Substitutions in an antibody Fv against a Mesorhizobium DUF982 protein

The target is a DUF982 domain-containing protein from Mesorhizobium: MNDVWFSEPVVIDFEPSGHRKVSSCFEAVECLDLRWPRRARDRAWRSASRVCRDALDGLRSPTEARKTLRKAAKAAGLLA

We start from this Fv, with each chain numbered sequentially: VH: QVHLQQSGAELMKPGASVKISCKATGYDVDEHGTEWVKQRPGHGLEWLGEIDPWIDLLHYNEKFKGKATFTTDTSSNTAYMQLSSLTSEDSAVYYCSRFDKEELEYYWGQGTSVTVSS VL: DIVMTQATPSIPVTPGESVSISCRSNKSLRINKNLNSLYWFLQRPGQSPRLLIFRASDRASGVPDRFSGSGSGTAFTLRISRVEAADVGIYFCLQKLDYPFTFGAGTKLELK

Co-folded model of the target and the binder:
């Protein structure tokens, strides 16, 4: 498996689990799938999920993937 | 079976606007992205931008910002591109397209010729 | 903008020959050590473009294995073994790493 790394991490606060430093598209998909609160799985979460997966497949840029993840975290009130 | 059917050729006067349709069969335009491409003889292919309502994506190539406008219509399952303030430089064949990573295919409409009289 | 250069505008071929078409970018198209955001298309006369290769080396659905892509970073090659008459047309590379996405100017493959 070949990960796709962000130029800078996105720091996401998963209460009560604490802060998570998300540095790659694989870590992003893991958080979006396994840690994201059900109440916050909105359109921004959907966008991040698709774009981060596309980036892992080499079909979208990691810069855009990072932007969508950060936007989803902000919309969910999780951005640290 | 996926198919992209574009509207027919347009003969336009300078300064007018034209709206090109791209009707999708086999998928929903609100769930997947659509790209637009311009082809002029001697200028090759130029990417105009993309729209994807599912992920709230709308991006224009800066060169065509203000010239091209992308929309979708769910009820007709059709993507549209409007070109405004037409000049002779807008005379081209225009394509809609979409890459399907699940089927490993790039779908293209048949092209729409726009001719702007001088 | 990322500039895509196809230095050879036209290549004459005889059916059965093998040919290579080059594409270069002014910026690395590498997403990671294995993935590059580089696509190859064929546009036959009077037709829409058809995808041949994506991610520099992966064949699209229904594309025969006599088409192969190689290269990484800034230099890419499409190889066509045993060229057929139906392979005549213009071959374009496309990068989809950064906006705006950009095409090479094309390389025309034509019969001698």
């Amino acid at each position: 498996m070949n990960d796709v790394w962000f130029s800078e991490p996105v720091v996401i606060d998963f209460e009560p689990s604490g802060h998570r430093k998300v540095s790659s598209c694989f870590e992003a998909v893991e958080c979006l799938d396994l840690r994201w609160p059900r109440r916050a799985r909105d359109r921004a979460w959907r966008s991040a999920s698709r774009v981060c997966r596309d980036a892992l497949d080499g079909l979208r840029s990691p810069t855009e993937a990072r932007k969508t993840l950060r936007k989803a975290a902000k919309a969910a009130g999780l951005l640290a | 079976q996926v198919h992209l059917q574009q509207s027919g050729a347009e003969l336009m006067k300078p300064g007018a606007s034209v709206k090109i349709s791209c009707k999708a069969t086999g998928y929903d335009v609100d769930e997947h992205g659509t790209e637009w491409v311009k082809q002029r003889p001697g200028h090759g292919l130029e990417w105009l931008g993309e729209i994807d309502p599912w992920i709230d994506l709308l991006h224009y190539n800066e060169k065509f910002k203000g010239k091209a406008t992308f929309t979708t219509d769910t009820s007709s399952n059709t993507a549209y591109m409007q070109l405004s303030s037409l000049t002779s430089e807008d005379s081209a064949v225009y394509y809609c397209s979409r890459f399907d990573k699940e089927e490993l295919e790039y779908y293209w409409g048949q092209g729409t010729s726009v001719t702007v009289s001088s | 903008d990322i500039v895509m250069t196809q230095a050879t505008p036209s290549i004459p071929v005889t059916p059965g020959e093998s040919v290579s078409i080059s594409c270069r970018s002014n910026k690395s198209l590498r997403i990671n050590k294995n993935l590059n955001s580089l696509y190859w298309f064929l546009q036959r006369p009077g037709q829409s473009p058809r995808l041949l290769i994506f991610r520099a080396s992966d064949r699209a659905s229904g594309v025969p294995d006599r088409f192969s892509g190689s290269g990484s970073g800034t230099a890419f090659t499409l190889r066509i073994s045993r060229v057929e008459a139906a392979d005549v047309g213009i071959y374009f590379c496309l990068q989809k790493l950064d906006y705006p996405f950009t095409f090479g100017a094309g390389t025309k493959l034509e019969l001698k």

Nothing here comes from an assay; every structure and every effect on binding is a prediction.

1. It seems that VH E50I and VL I31V, placed together in the starting design, are unfavorable to predicted binding. VH position 50 only grazes the target with either residue. VL I31, in CDR-L1, rests against target V4 and G58, whereas the shorter valine keeps only V4. The pose also shifts, and VH D52 trades its salt bridge with target R50 for one with R60. We cannot separate the two substitutions, and the start remains our working design.

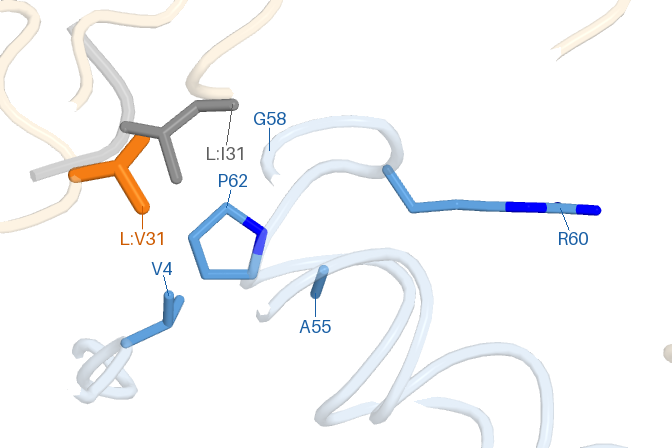
VL I31V beside target V4, A55, G58, R60 and P62, with the old side chain gray, the new one orange and target residues blue. These views use one predicted model apiece and draw its polar contacts as dashes; the text counts only contacts that most of the models share.

2. The design with VH K101R and VL I31L gives a large gain in predicted affinity. In CDR-H3, the lysine forms salt bridges with target D54 and D57. Arginine gives these up to lie against D54, L59 and R60 and hydrogen bond to the L59 backbone, despite the nearby positive charge of R60. The VL leucine keeps target V4 and G58 and adds P62. Broader packing may explain the gain, though neither substitution can claim it alone. Both enter the working design.

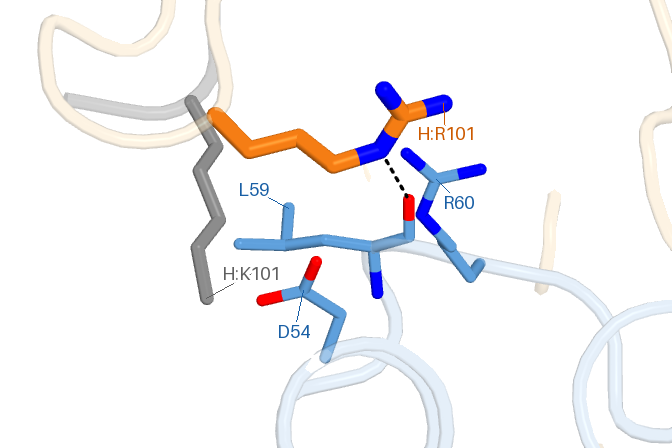
VH K101R with target D54, L59 and R60, the old binder laid onto the new pose.

3. Applied to this binder, VH L57M with VL Y99R is predicted to be strongly detrimental to binding. The VH leucine contacts target E64 and K67, and methionine retains only E64. The VL tyrosine lies against target T63 and E64, while arginine offers a salt bridge to E64 instead. Its neighbors VL L97 and D98 also let go of target P62 and T63. A new charge pair apparently cannot make up for that lost fit, so we keep neither substitution.

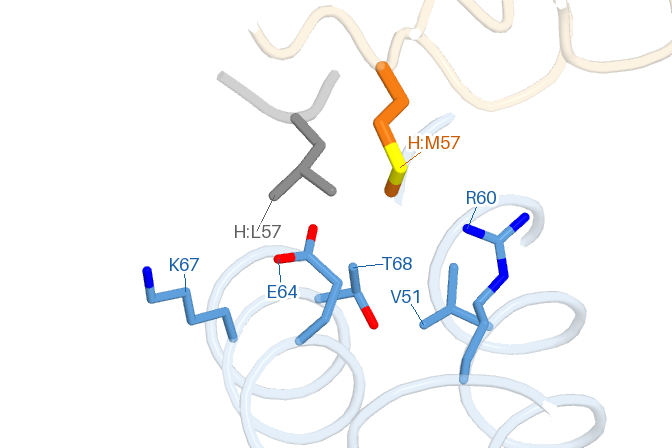
VH L57M among target V51, R60, E64, K67 and T68.

4. The predicted effect of VH D52E on binding is favorable. Aspartate at this CDR-H2 position pairs with target R60 alone, but glutamate bridges to both R50 and R60. The charge is unchanged, so the extra methylene probably supplies the necessary reach. VH E31 and I55 also regain contact with target R50. This substitution joins the working design.

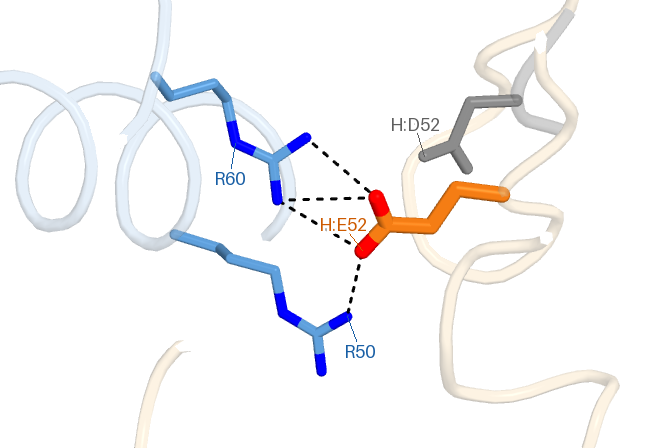
VH D52E with target R50 and R60.

5. It seems that VH W54D, placed in the working design, is inconsequential for predicted binding. Tryptophan leans on target R46 and R50 and makes a backbone hydrogen bond to R46. Aspartate loses the packing, and the backbone bond goes to R43. New contacts elsewhere, including VH I55 against target V51, may compensate. We keep the tryptophan.

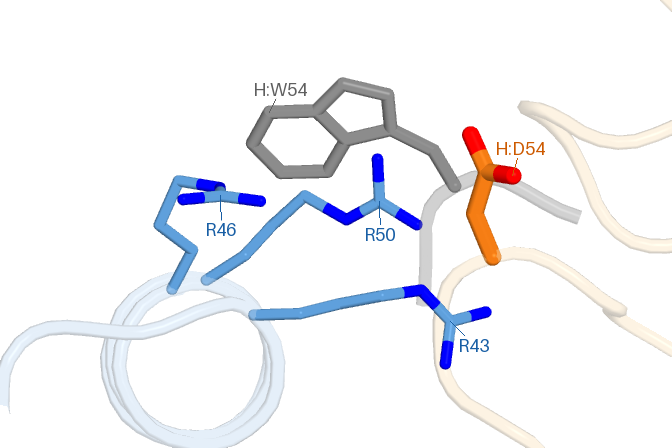
VH W54D near target R43, R46 and R50.

6. Combining VL L31V, N34R and Y39H brings a large loss in predicted affinity. All lie in CDR-L1. Valine holds target V4 and P62 but again misses G58. Arginine, like the asparagine before it, only brushes target N2, and histidine loses the tyrosine's faint contact with G58 and L59. Poorer coverage around G58 is a plausible cause, but the blame cannot be divided, and the working design stands.

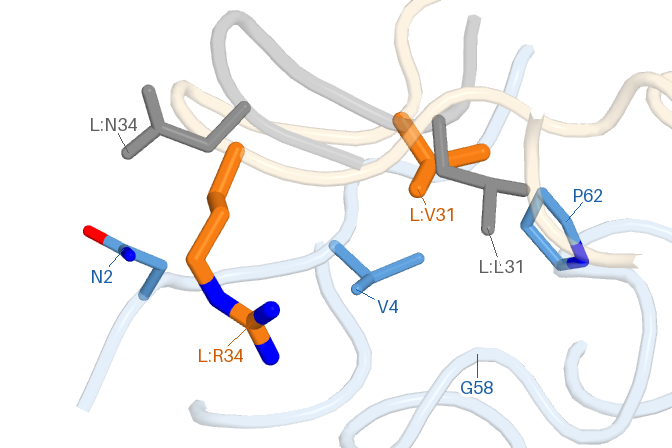
VL L31V and N34R with target N2, V4, G58 and P62.

7. Applied on its own, VL N34G is predicted to be detrimental to binding. The asparagine has only a glancing contact with target N2, and glycine has no lasting contact at all, which hardly explains the loss. Glycine may loosen the loop. There are also distant changes: VH E31 loses its backbone bond to target R50, and VH E50 approaches the similarly charged target E64. The asparagine stays.

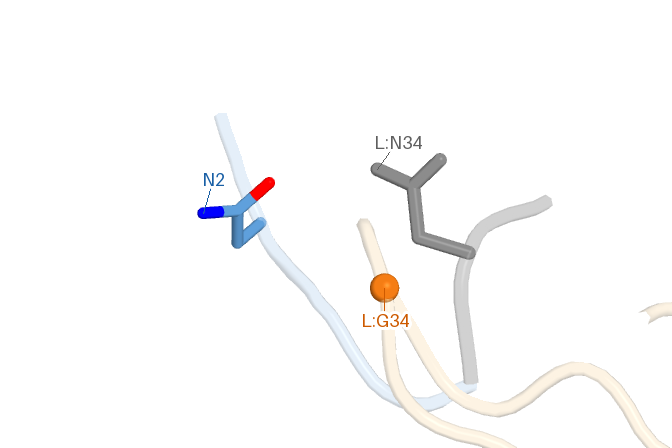
VL N34G beside target N2.

8. The computed effect of VH E31Q on binding is neutral. This CDR-H1 residue makes a backbone hydrogen bond to target R50, and glutamate and glutamine make it alike. A main-chain interaction need not depend on side-chain charge, which probably explains the tolerance. The working design is unchanged.

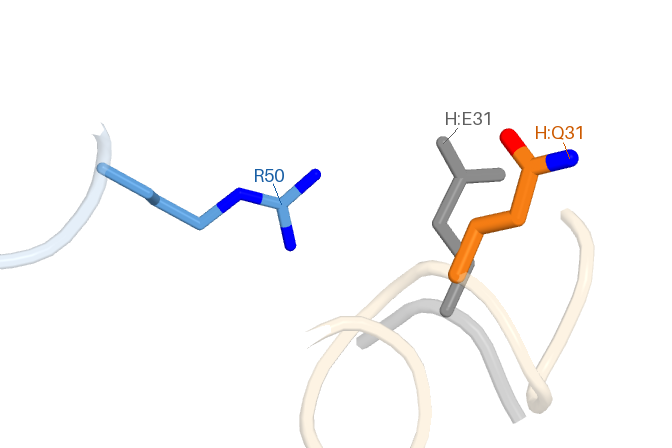
VH E31Q beside target R50.

9. It seems that VL L31S, placed in the working design, is highly unfavorable to predicted binding. Leucine spans target V4, G58 and P62, while the small, polar serine reaches only V4. Backbone hydrogen bonds from VH E31, P53 and W54 are lost as well. With the position tested alone, we can infer that this patch favors a sizable hydrophobic side chain, which may also steady the whole pose. We keep leucine.

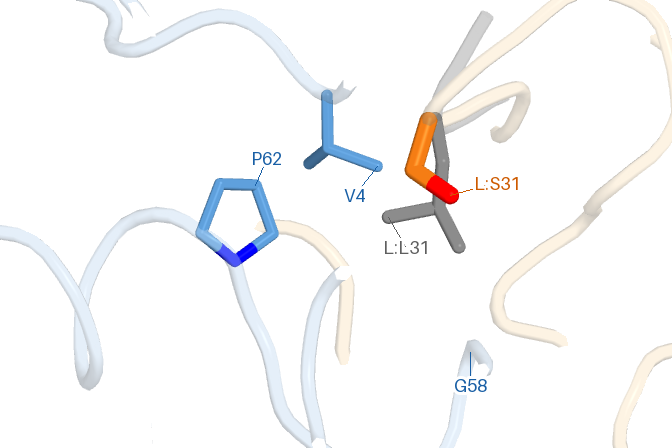
VL L31S with target V4, G58 and P62.

10. The design carrying VH I55S, VL N34D and VL L35Y shows a gain in predicted affinity. The VH serine gives up the isoleucine's packing against target S47 and R50. In VL, however, aspartate turns a marginal contact with target N2 into a hydrogen bond, and tyrosine settles onto D57 and G58, which leucine only skims. The closer CDR-L1 fit may outweigh the lost packing, although no substitution is isolated here. All three are carried forward.

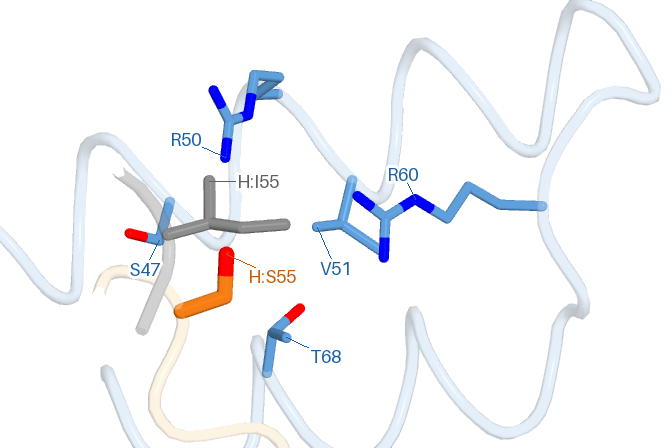
VH I55S among target S47, R50, V51, R60 and T68.

11. Applied to the new working design, VL D98F is predicted to be neutral for binding. The CDR-L3 aspartate hydrogen bonds to target T63, whereas phenylalanine finds no stable partner. Meanwhile, VH S55 gains a hydrogen bond to target S47, and VL N32 gains one to the target D3 backbone. The T63 bond appears either modest in value or replaceable. We retain the aspartate.

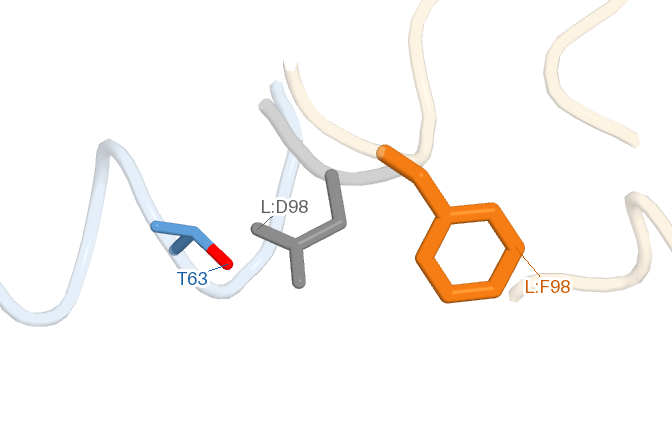
VL D98F beside target T63.

12. The modelled effect of VH F99I with VL F101I on binding is detrimental. The CDR-H3 phenylalanine sits against target L59, and the CDR-L3 phenylalanine against target S61 and E64. Neither isoleucine maintains contact, and VL Y99 also loses target E64. Isoleucine is still hydrophobic, so what is missing is probably the reach or flat shape of one or both rings. Both phenylalanines stay.

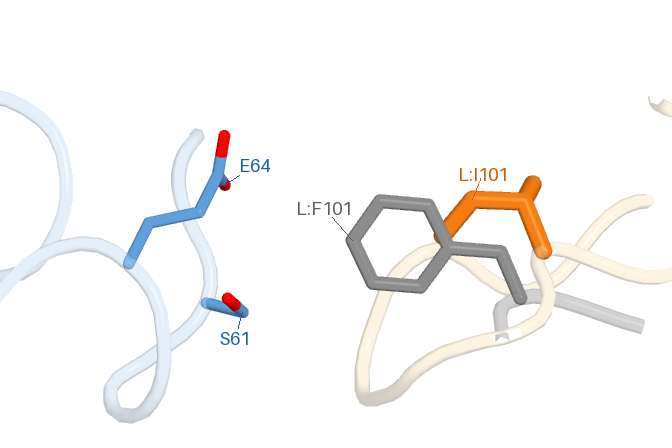
VL F101I with target S61 and E64.

13. It seems that VH L58V, VH F99Y and VL D98G together are very unfavorable to predicted binding. Valine gains a backbone hydrogen bond to target K67, which leucine only brushes. Tyrosine preserves the ring contact with target L59, and glycine loses the bond to T63. Elsewhere, VH W54 loses its backbone bonds to target R43 and S47. Those same bonds disappear without penalty in design 11, so the contacts leave this large drop unexplained. An awkwardly placed hydroxyl or a looser CDR-L3 could contribute. We adopt none of these.

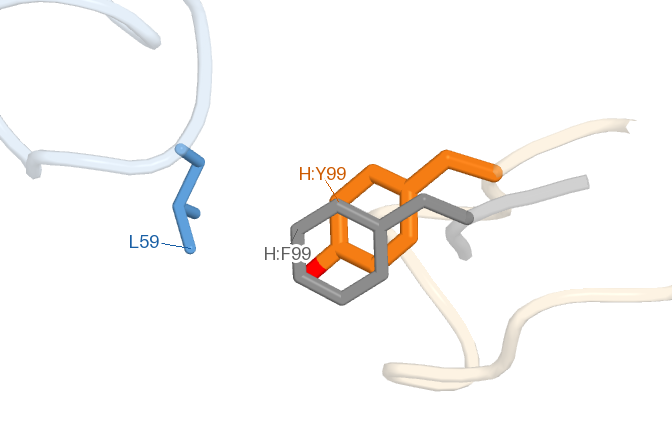
VH F99Y beside target L59.

14. With VH H32F, VL D34G and VL L97G, predicted affinity falls sharply. VH position 32 stays at the fringe of target R50 with either ring. The VL glycines remove the hydrogen bond to target N2 and the leucine's packing against P62. Lost side-chain contacts and added flexibility are likely contributors, and a new salt bridge from VL K33 to target D57 does not rescue the combination. The working design stands.

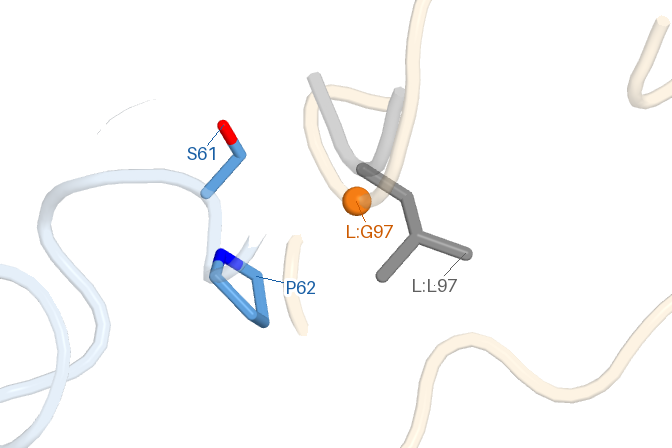
VL L97G with target S61 and P62.

15. Applied to this binder, VH L58E is predicted to be neutral for binding. Leucine and glutamate both make only passing contact with target K67, and the other contacts hold. A negative charge near a lysine might look attractive, but no salt bridge forms, presumably because the side chain is too peripheral. We keep leucine.

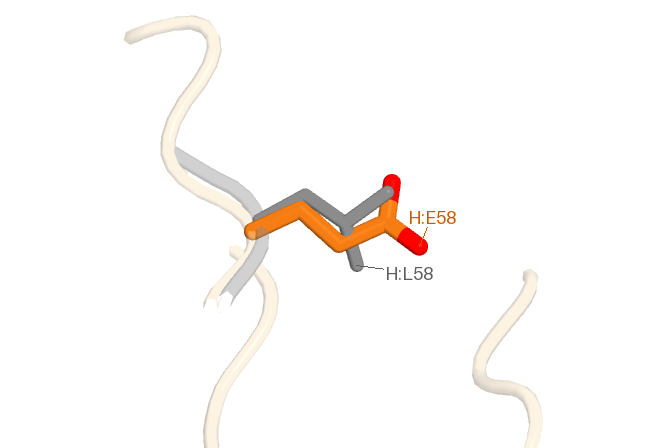
VH L58E, with no target residue close enough to be drawn.

16. The predicted effect of VL Y35N with VL K96L on binding is neutral. Asparagine keeps the tyrosine's contact with target G58 but loses D57, while VL position 96 only skims target S61 either way. VH E52 also loses its salt bridge to target R50, and VH W54 gains contact with target V51. That cautions us against treating the R50 bridge as indispensable. Neither substitution is carried forward.

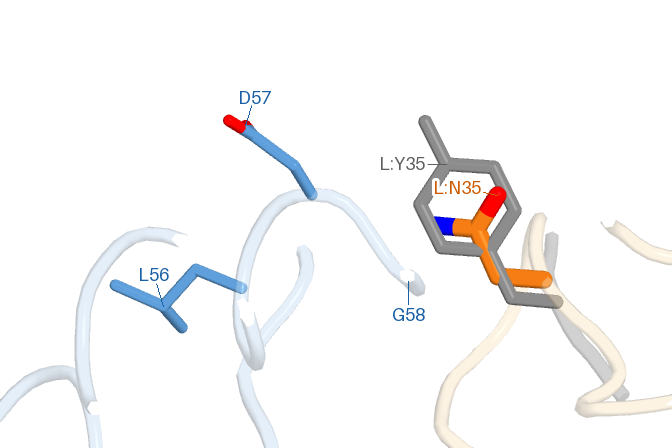
VL Y35N near target L56, D57 and G58.

17. It seems that VH E31Q and VH R101F, placed in the working design, make little difference to predicted binding. This time the glutamine loses the backbone bond to target R50. Phenylalanine keeps the arginine's packing against target L59 and R60, gives up D54 and the L59 backbone bond, and removes this position's positive charge beside R60. This suggests that packing matters more here than charge. The working design stays as it is.

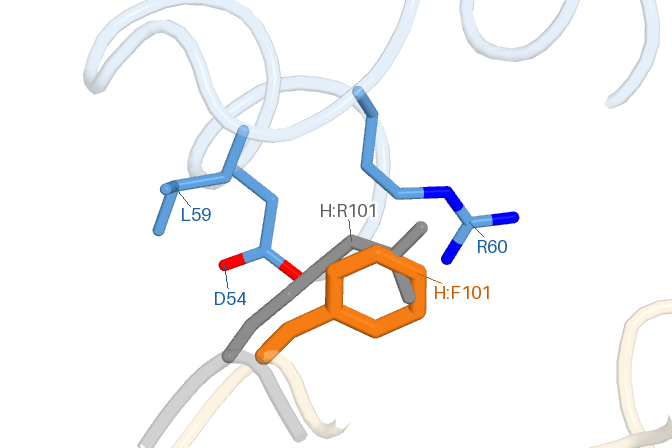
VH R101F with target D54, L59 and R60.

The best overall is design 10, which carries VH D52E, I55S and K101R with VL I31L, N34D and L35Y. Its interface is modelled with confidence, and its predicted binding is far better than that of the start.

Its sequence is: VH: QVHLQQSGAELMKPGASVKISCKATGYDVDEHGTEWVKQRPGHGLEWLGEIEPWSDLLHYNEKFKGKATFTTDTSSNTAYMQLSSLTSEDSAVYYCSRFDREELEYYWGQGTSVTVSS VL: DIVMTQATPSIPVTPGESVSISCRSNKSLRLNKDYNSLYWFLQRPGQSPRLLIFRASDRASGVPDRFSGSGSGTAFTLRISRVEAADVGIYFCLQKLDYPFTFGAGTKLELK

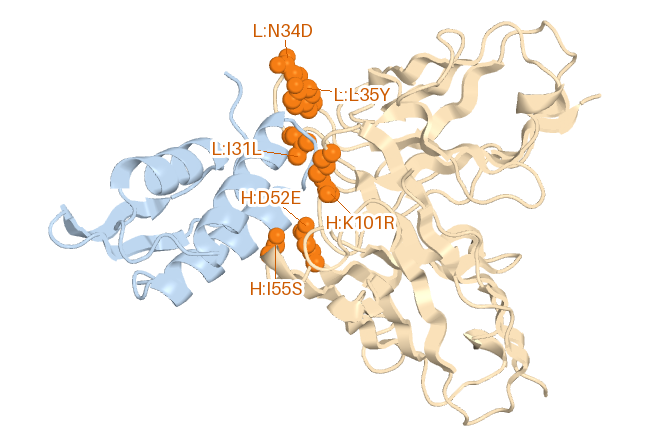
The final complex, with the target pale blue, the binder pale orange and side chains that differ from the start as orange spheres.

So what does this target want? The predictions favor close packing along the target stretch from G58 to E64, together with V4. The clearest case is VL position 31, where leucine covers target V4, G58 and P62, serine does far worse, and both designs containing valine lose ground. Evidence from combined substitutions supports phenylalanine at VH 99 and VL 101, leucine at VH 57 and VL 97, and tyrosine at VL 99. At VH 101, it supports a large side chain, arginine or phenylalanine, lying against target L59 and R60.

Around that core, the predictions favor polar groups that reach their partners: glutamate at VH 52 for target R50 and R60, and, less certainly, aspartate at VL 34 for target N2. VH 31, 54 and 58 and VL 98 each tolerate the single substitution tried. The models discourage shrinking the core side chains, introducing glycine into the VL contact loops, and giving up a well-packed surface merely to gain a salt bridge.